Antibody Fv design against a Pseudomonadota heme-binding protein

Target, a heme-binding protein from Pseudomonadota: MKPEIAQQMAEAAMIHCREAGYQVGVTVVDRFGIPQVFLRDRYAGVHVYETSRRKAWTAVSFRTGTSDLDLATQPGNSSFGIRHLSEALPLGGGLVIDGGGSMVGGIGVSGAPGPDLDDECAQAGIDAVEDQIAF

Starting Fv: VH: QVQLVQSGAEVKKPGASVKVSCKASGYTFTSNAMHWVRQAPGQGLEWMGEIKPRSGATNYNEKFKSRVTMTRDTSTSTVYMELSSLRSEDTAVYYCARLSRSMSKNLWGQGTTVTVSS VL: DIQMTQSPSSLSASVGDRVTITCRASQGIFLPLAWYQQKPGKAPKLLIYSASILATGVPSRFSGSGSGTDFTFTISSLQPEDIATYYCQQNFDYPLTFGQGTKLEIK

Modelled complex:
Amino acid sequence: MKPEIAQQMAEAAMIHCREAGYQVGVTVVDRFGIPQVFLRDRYAGVHVYETSRRKAWTAVSFRTGTSDLDLATQPGNSSFGIRHLSEALPLGGGLVIDGGGSMVGGIGVSGAPGPDLDDECAQAGIDAVEDQIAF
Amino acid sequence: QVQLVQSGAEVKKPGASVKVSCKASGYTFTSNAMHWVRQAPGQGLEWMGEIKPRSGATNYNEKFKSRVTMTRDTSTSTVYMELSSLRSEDTAVYYCARLSRSMSKNLWGQGTTVTVSS
Amino acid sequence: DIQMTQSPSSLSASVGDRVTITCRASQGIFLPLAWYQQKPGKAPKLLIYSASILATGVPSRFSGSGSGTDFTFTISSLQPEDIATYYCQQNFDYPLTFGQGTKLEIK
């Protein structure tokens, strides 16, 4: 993904959360899970770089939103072992970014009061650049 | 209240085109891709492609790419699928569906029967 | 393209029986696998997503398991209303593909 588009996406996600009253960190990764952009709102928690990056990495690695992966990796499930990967964070706020018929990367948001709110901000970031994600 | 409502059944001759509509209600139309899936009589489900309602961007199954066109009208929250150069094997029920990677938002239209006969 | 192969193609069982249907992917897809129920004249209905997560409002007798290439769908105690055709579907990569279906009948 073009770095300028990744930056616009991250900014839109961060601003969406800010307008909802929350200070967050946002990481956008490429299809290989490599960070392209990280933005942290002024008062976001100290963990948001690590957690947003790992949520984005997790979404692209398993091609599944991290809220769904949270449910699928609970104790007793055959995929529980995914939680033991050092980079995996199956906690809501991570989404796959699709563009023109393939996955182009992932976005992770951390710092909202709950994973559903992190997901909303991540989706707002994707929506803001939908017209610019080309193949 | 969240639903996809499709246009009525169509009967077409070989070589003609058909345009099926799918109207979304009860959710934010522009936030999810809309997919089209068809099912021939007595057969399984076949993915035809998708459209992103906000941008109008499409991704077609290669099998249909030369004959299918998907469009949308954001003012009416409606997606359209047009299939040209119809053949008898295009006789099927055509579904619009919301099939996001966040599978909790899965939703199907009622289906539109298209019959292609001489 | 990822081929999804269901087994069996049809199945006849009695009320109260445990029913198992399998789905195999031609390559590893990890978790983005769904199971649908389709009754005659109706659109498919989502039962299970992410291989094992029950969709909202779906009875607990339905379950799914597996990852990678081999997936299993189970009805723990078959009910008369479960007569339908069942499909698996992968959402790992484009094009999205479905299994050929399993027709379930009650004896």

The site combines acidic and hydrophobic surfaces. The starting heavy chain meets target Asp98, Val96 and a helix bearing Asp127, Glu130 and Asp131. The light chain covers target Phe62, Asp68, Leu71 and Ala72, and both chains reach target Arg63 and Gly101. Numbering is sequential along each chain and follows no antibody scheme.

All structures and binding outcomes here are model predictions rather than measurements. Each round mutates the parent sequence, meaning the best design so far, and is compared with it.

Round 1 pairs heavy-chain p.Arg54Met with light-chain p.Phe92Pro, and the predicted effect is strongly negative. In the parent, heavy-chain Arg54 hydrogen-bonds to the backbone of target Asp127, while the backbone of light-chain Phe92 bonds to target Arg63. The variant cannot be placed reliably, so its contacts are unknown. Losing a positive charge beside the acidic helix could hurt, as could constraining a contact loop with proline.

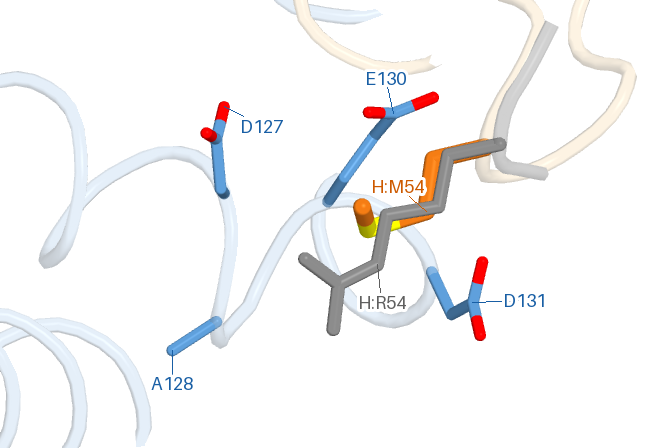
Heavy-chain p.Arg54Met, overlaid on the parent's pose, with the old side chain gray, the new one orange, and target Asp127, Ala128, Glu130 and Asp131 blue. Here and below, any dashes link polar atoms that lie close in one sampled model; a bond that most other predictions lack is treated as absent in the text.

Round 2, heavy-chain p.Ser55Met with light-chain p.Tyr94Asp, is far inferior by the score. Heavy-chain Ser55 hydrogen-bonds to target Glu130 through both backbone and hydroxyl, whereas methionine only rests against target Asp131. Light-chain Asp94 touches target Gly101 as the tyrosine did. The lost bonds are a plausible cause, although the added negative charge may contribute.

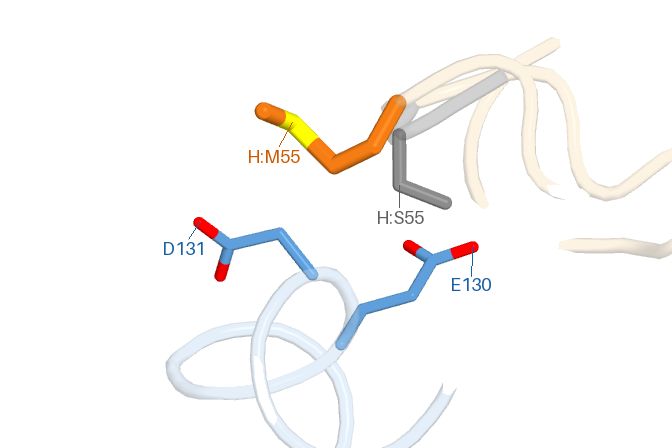
Heavy-chain p.Ser55Met beside target Glu130 and Asp131.

Round 3 introduces heavy-chain p.Ser102Gln and light-chain p.Pro32Asn. The predicted effect is positive, and both enter the parent sequence. The old residues hardly reach the target. Now heavy-chain Gln102 lies against target Gly65 and Leu95, and light-chain Asn32 hydrogen-bonds to the backbone of target Phe62 and Arg63, which proline's ring cannot do. Further bonds appear, including one from heavy-chain Ser31 to target Asp127. Either amide, or both, may account for the gain.

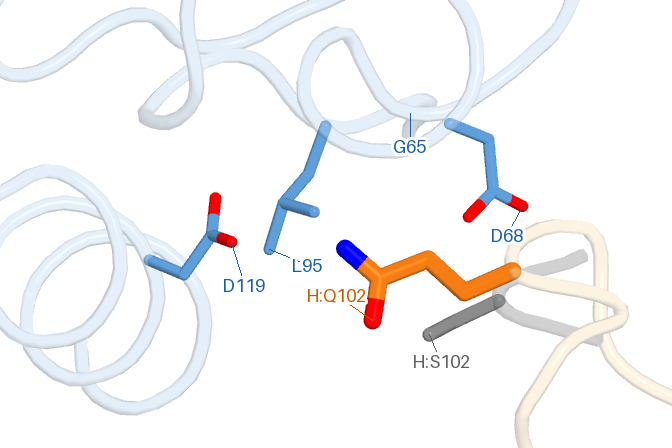
Heavy-chain p.Ser102Gln among target Gly65, Asp68, Leu95 and Asp119.

Round 4 combines heavy-chain p.Ser55Trp/p.Ala57Gly with light-chain p.Asp93Met/p.Tyr94Ile and is much inferior by the score. No dependable pose emerges. The mutations remove side chains that bond to target Glu130, touch target Ala134, Phe135 and Gly101, and form a salt bridge with target Arg63. Their separate costs cannot be told apart.

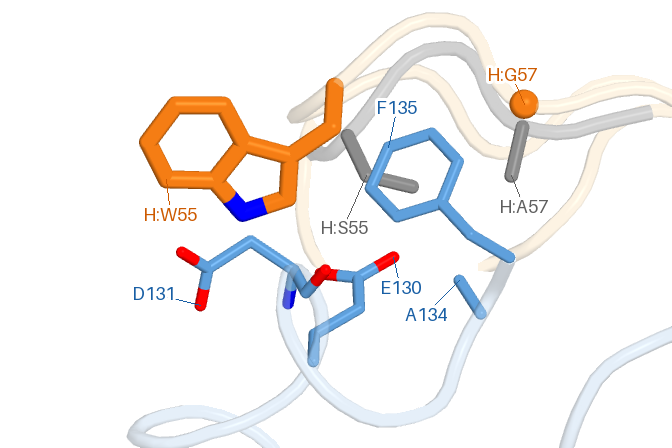
Heavy-chain p.Ser55Trp/p.Ala57Gly near target Glu130, Asp131, Ala134 and Phe135.

In round 5, light-chain p.Asn32His/p.Tyr49Arg has a large negative predicted effect. Light-chain Arg49 forms a salt bridge with target Asp68, against which the tyrosine had packed, but histidine loses the asparagine's bonds to the target backbone. The pose shifts, and heavy-chain Lys52 parts from target Asp98 and Glu130. The new charge pair apparently cannot make up for the disturbed fit.

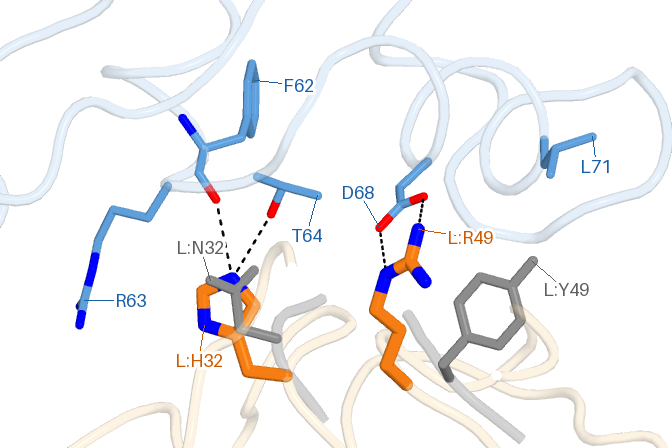
Light-chain p.Asn32His/p.Tyr49Arg with target Phe62, Arg63, Thr64, Asp68 and Leu71.

Round 6 makes heavy-chain p.Asn32Tyr and light-chain p.Ile53Leu. The variant is superior by the score and becomes the parent sequence. Local contacts do not explain this: heavy-chain position 32 has no stable contact before or after, and leucine covers target Leu71 and Ala72 just as isoleucine did. The benefit may be indirect, since heavy-chain Ser31 now meets target Gln123 and the backbone of heavy-chain Ser104 bonds to target Asp68.

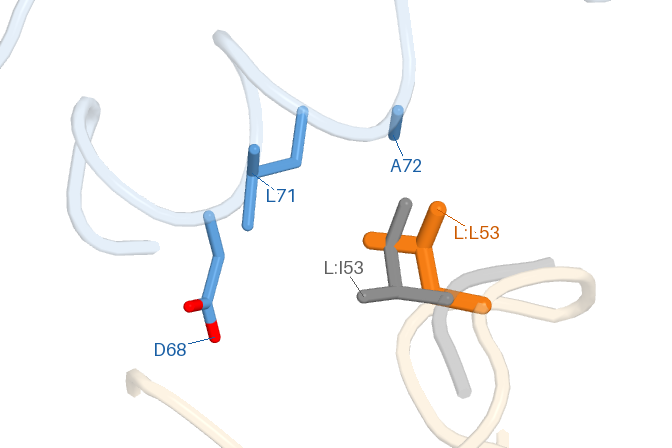
Light-chain p.Ile53Leu beside target Asp68, Leu71 and Ala72.

Round 7, heavy-chain p.Ser55Asn/p.Gln102His, is far inferior by the score. Although polar, heavy-chain Asn55 loses both of serine's bonds to target Glu130 and touches only target Asp131. Heavy-chain His102 merely grazes target Asp68, where glutamine in this parent packs against both that residue and target Gly65. Polarity alone seems insufficient without suitable length and shape.

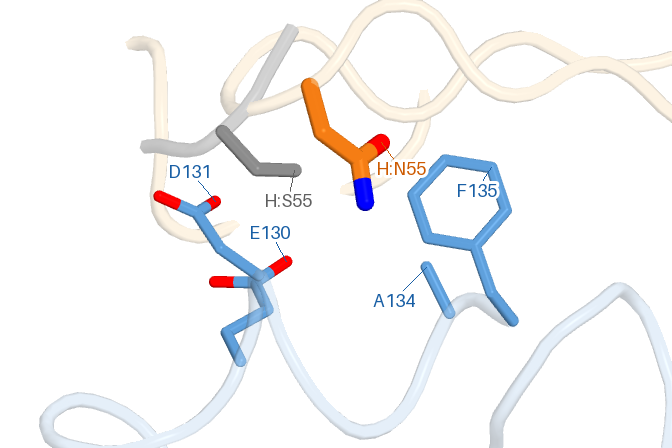
Heavy-chain p.Ser55Asn near target Glu130, Asp131, Ala134 and Phe135.

For heavy-chain p.Ser55Arg/p.Ser104Arg in round 8, the predicted effect is negative. The arginines form salt bridges with target Asp131 and Asp68, respectively, replacing the serines' backbone and hydroxyl bonds to target Glu130 and Asp68. These carboxylates appear better served by close hydrogen bonds than by long, flexible cations.

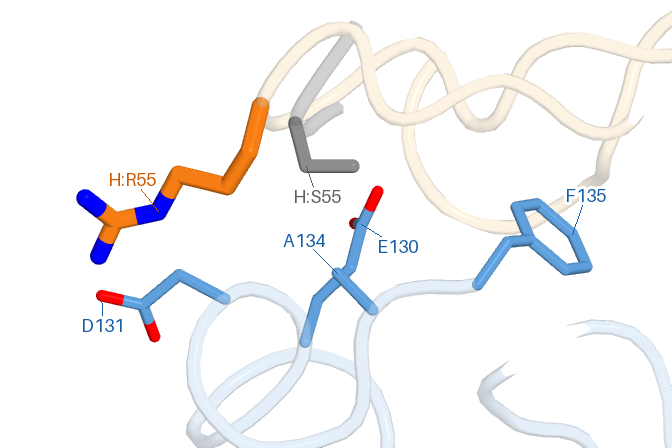
Heavy-chain p.Ser55Arg with target Glu130, Asp131, Ala134 and Phe135.

Round 9 brings heavy-chain p.Arg54Gly/p.Asn59Thr/p.Arg101His/p.Ser104His, and the result is inferior by the score. Glycine gives up the salt bridge that heavy-chain Arg54 by now makes with target Asp127. Heavy-chain His101 offers target Asp98 a hydrogen bond in place of a salt bridge, heavy-chain His104 keeps only the side-chain bond to target Asp68, and heavy-chain Thr59 still touches target Gly101. Poorer charge pairing is a reasonable, unproven explanation.

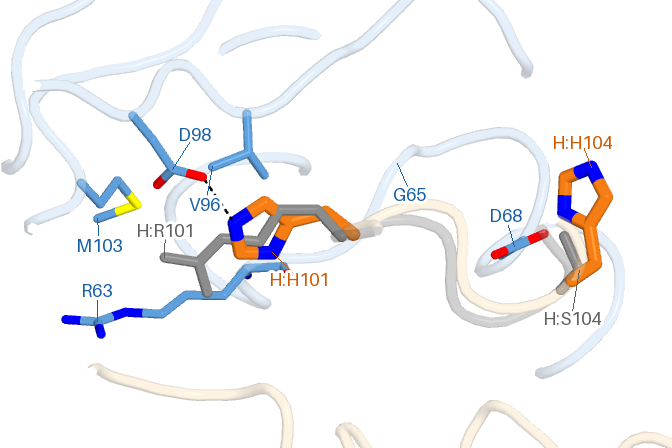
Heavy-chain p.Arg101His/p.Ser104His among target Arg63, Gly65, Asp68, Val96 and Asp98.

Round 10 joins heavy-chain p.Lys52Tyr to light-chain p.Phe30Ile/p.Leu31Met/p.Leu53Val. The predicted effect is positive, and all four are carried forward. Light-chain Met31 settles against target Phe62 and Leu69, where leucine in the parent scarcely reached the surface. Light-chain Ile30 and Val53 keep their predecessors' contacts. Heavy-chain Tyr52 stays against target Glu130 but lacks lysine's bond to the backbone of target Asp98. Fuller hydrophobic packing by the flexible methionine may explain the gain, though no variant tests it alone.

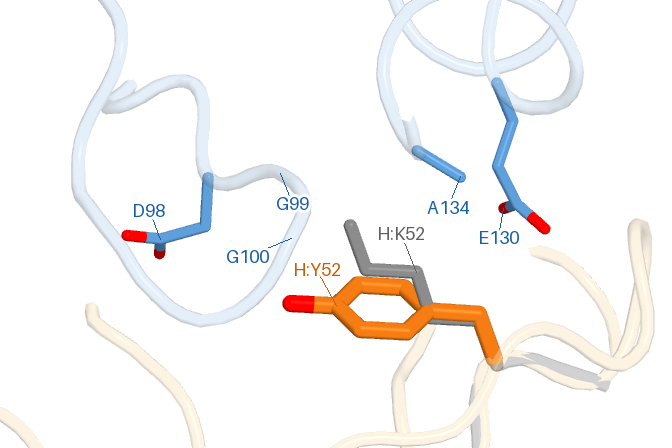
Heavy-chain p.Lys52Tyr near target Asp98, Gly99, Gly100, Glu130 and Ala134.

In round 11, heavy-chain p.Asn59Leu/p.Ser104Asn has a strongly negative predicted effect. Leucine preserves the contact with target Gly101, but heavy-chain Asn104 loses both of serine's bonds to target Asp68. The backbone bond from heavy-chain Ser55 to target Glu130 also disappears, suggesting that the disturbance spreads across the interface.

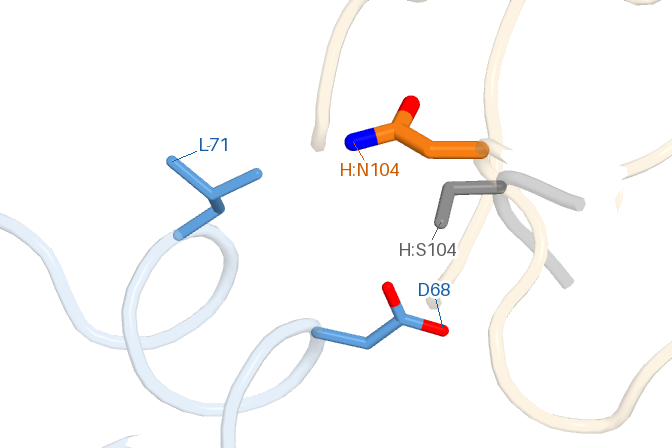
Heavy-chain p.Ser104Asn beside target Asp68 and Leu71.

Round 12 tests heavy-chain p.Tyr52His/p.Arg54Tyr with light-chain p.Ile30Phe/p.Tyr49Val and is far inferior by the score. The pose is too uncertain to show new contacts. Possible costs include the salt bridge from heavy-chain Arg54 to target Asp127 and the ring of light-chain Tyr49 against target Asp68.

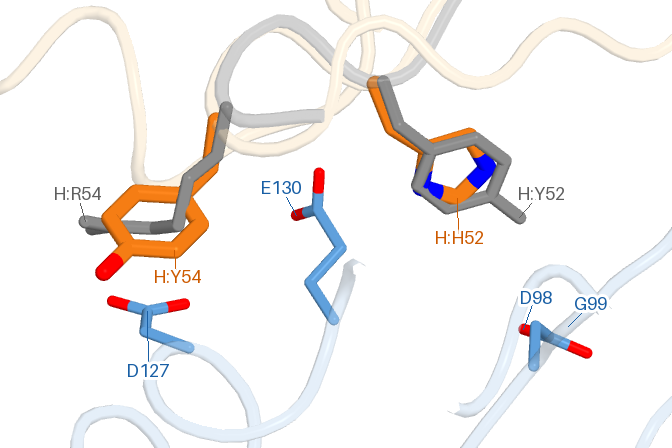
Heavy-chain p.Tyr52His/p.Arg54Tyr, overlaid on the parent's pose, with target Asp98, Gly99, Asp127 and Glu130.

With light-chain p.Ile30Phe/p.Tyr49Lys in round 13, the predicted effect is large and negative. Both positions keep their partners, target Phe62 and Asp68, and lysine adds a salt bridge to the latter. However, heavy-chain Ser31 leaves target Gln123 and heavy-chain Tyr52 leaves target Glu130. Earlier parents carried the phenylalanine, so suspicion falls more on replacing the tyrosine, consistent with rounds 5 and 12.

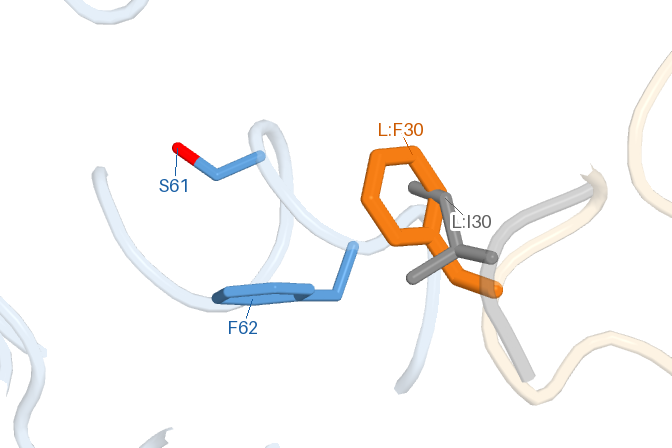
Light-chain p.Ile30Phe beside target Ser61 and Phe62.

Round 14, heavy-chain p.Arg54Glu/p.Ser104Arg, is inferior by the score. Heavy-chain Glu54 loses the salt bridge to target Asp127 and sets a like charge against target Glu130, which also loses a bond from heavy-chain Ser55. Heavy-chain Arg104 trades serine's hydrogen bonds for salt bridges with target Asp68 and Asp119. As in round 8, the added charge pairs seem not to repay the losses.

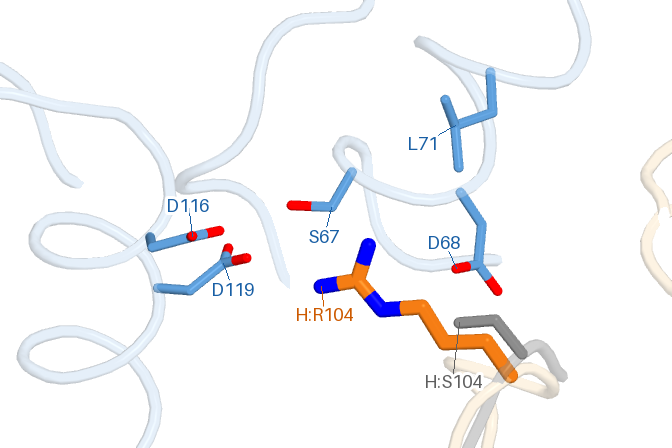
Heavy-chain p.Ser104Arg among target Ser67, Asp68, Leu71, Asp116 and Asp119.

The best design is the one from round 10, carrying heavy-chain p.Asn32Tyr/p.Lys52Tyr/p.Ser102Gln and light-chain p.Phe30Ile/p.Leu31Met/p.Pro32Asn/p.Ile53Val relative to the start. It is far superior to the starting Fv by the score, and its interface is predicted with confidence.

Final Fv: VH: QVQLVQSGAEVKKPGASVKVSCKASGYTFTSYAMHWVRQAPGQGLEWMGEIYPRSGATNYNEKFKSRVTMTRDTSTSTVYMELSSLRSEDTAVYYCARLSRQMSKNLWGQGTTVTVSS VL: DIQMTQSPSSLSASVGDRVTITCRASQGIIMNLAWYQQKPGKAPKLLIYSASVLATGVPSRFSGSGSGTDFTFTISSLQPEDIATYYCQQNFDYPLTFGQGTKLEIK

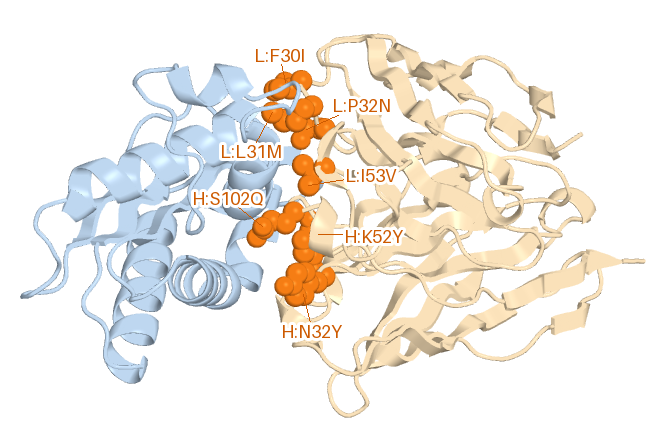
The final complex, with the target pale blue, the Fv pale orange and side chains that differ from the start as orange spheres.

Because mutations always come in groups here, preferences at single positions are inferences. The predictions favor small hydroxyl side chains against the target's carboxylates: heavy-chain Ser55 at target Glu130 and heavy-chain Ser104 at target Asp68, supported by heavy-chain Ser31 at target Asp127. They also favor keeping the salt bridges from heavy-chain Arg54 and Arg101 to target Asp127 and Asp98, and from light-chain Asp93 to target Arg63.

Along target Phe62 to Gly65, the favored residues are amides, light-chain Asn32 and heavy-chain Gln102. Nonpolar side chains at light-chain positions 30, 31 and 53 suit target Phe62, Leu69, Leu71 and Ala72, and light-chain Tyr49 suits target Asp68.

The predictions argue against enlarging heavy-chain Ser55 or Ser104, replacing either amide with histidine, removing the positive charge at heavy-chain position 54, or substituting light-chain Tyr49. Acidic as the site is, every variant that adds an arginine or lysine gains a salt bridge yet is inferior by the score, so the predictions favor preserving close hydrogen bonds and packing over adding charge.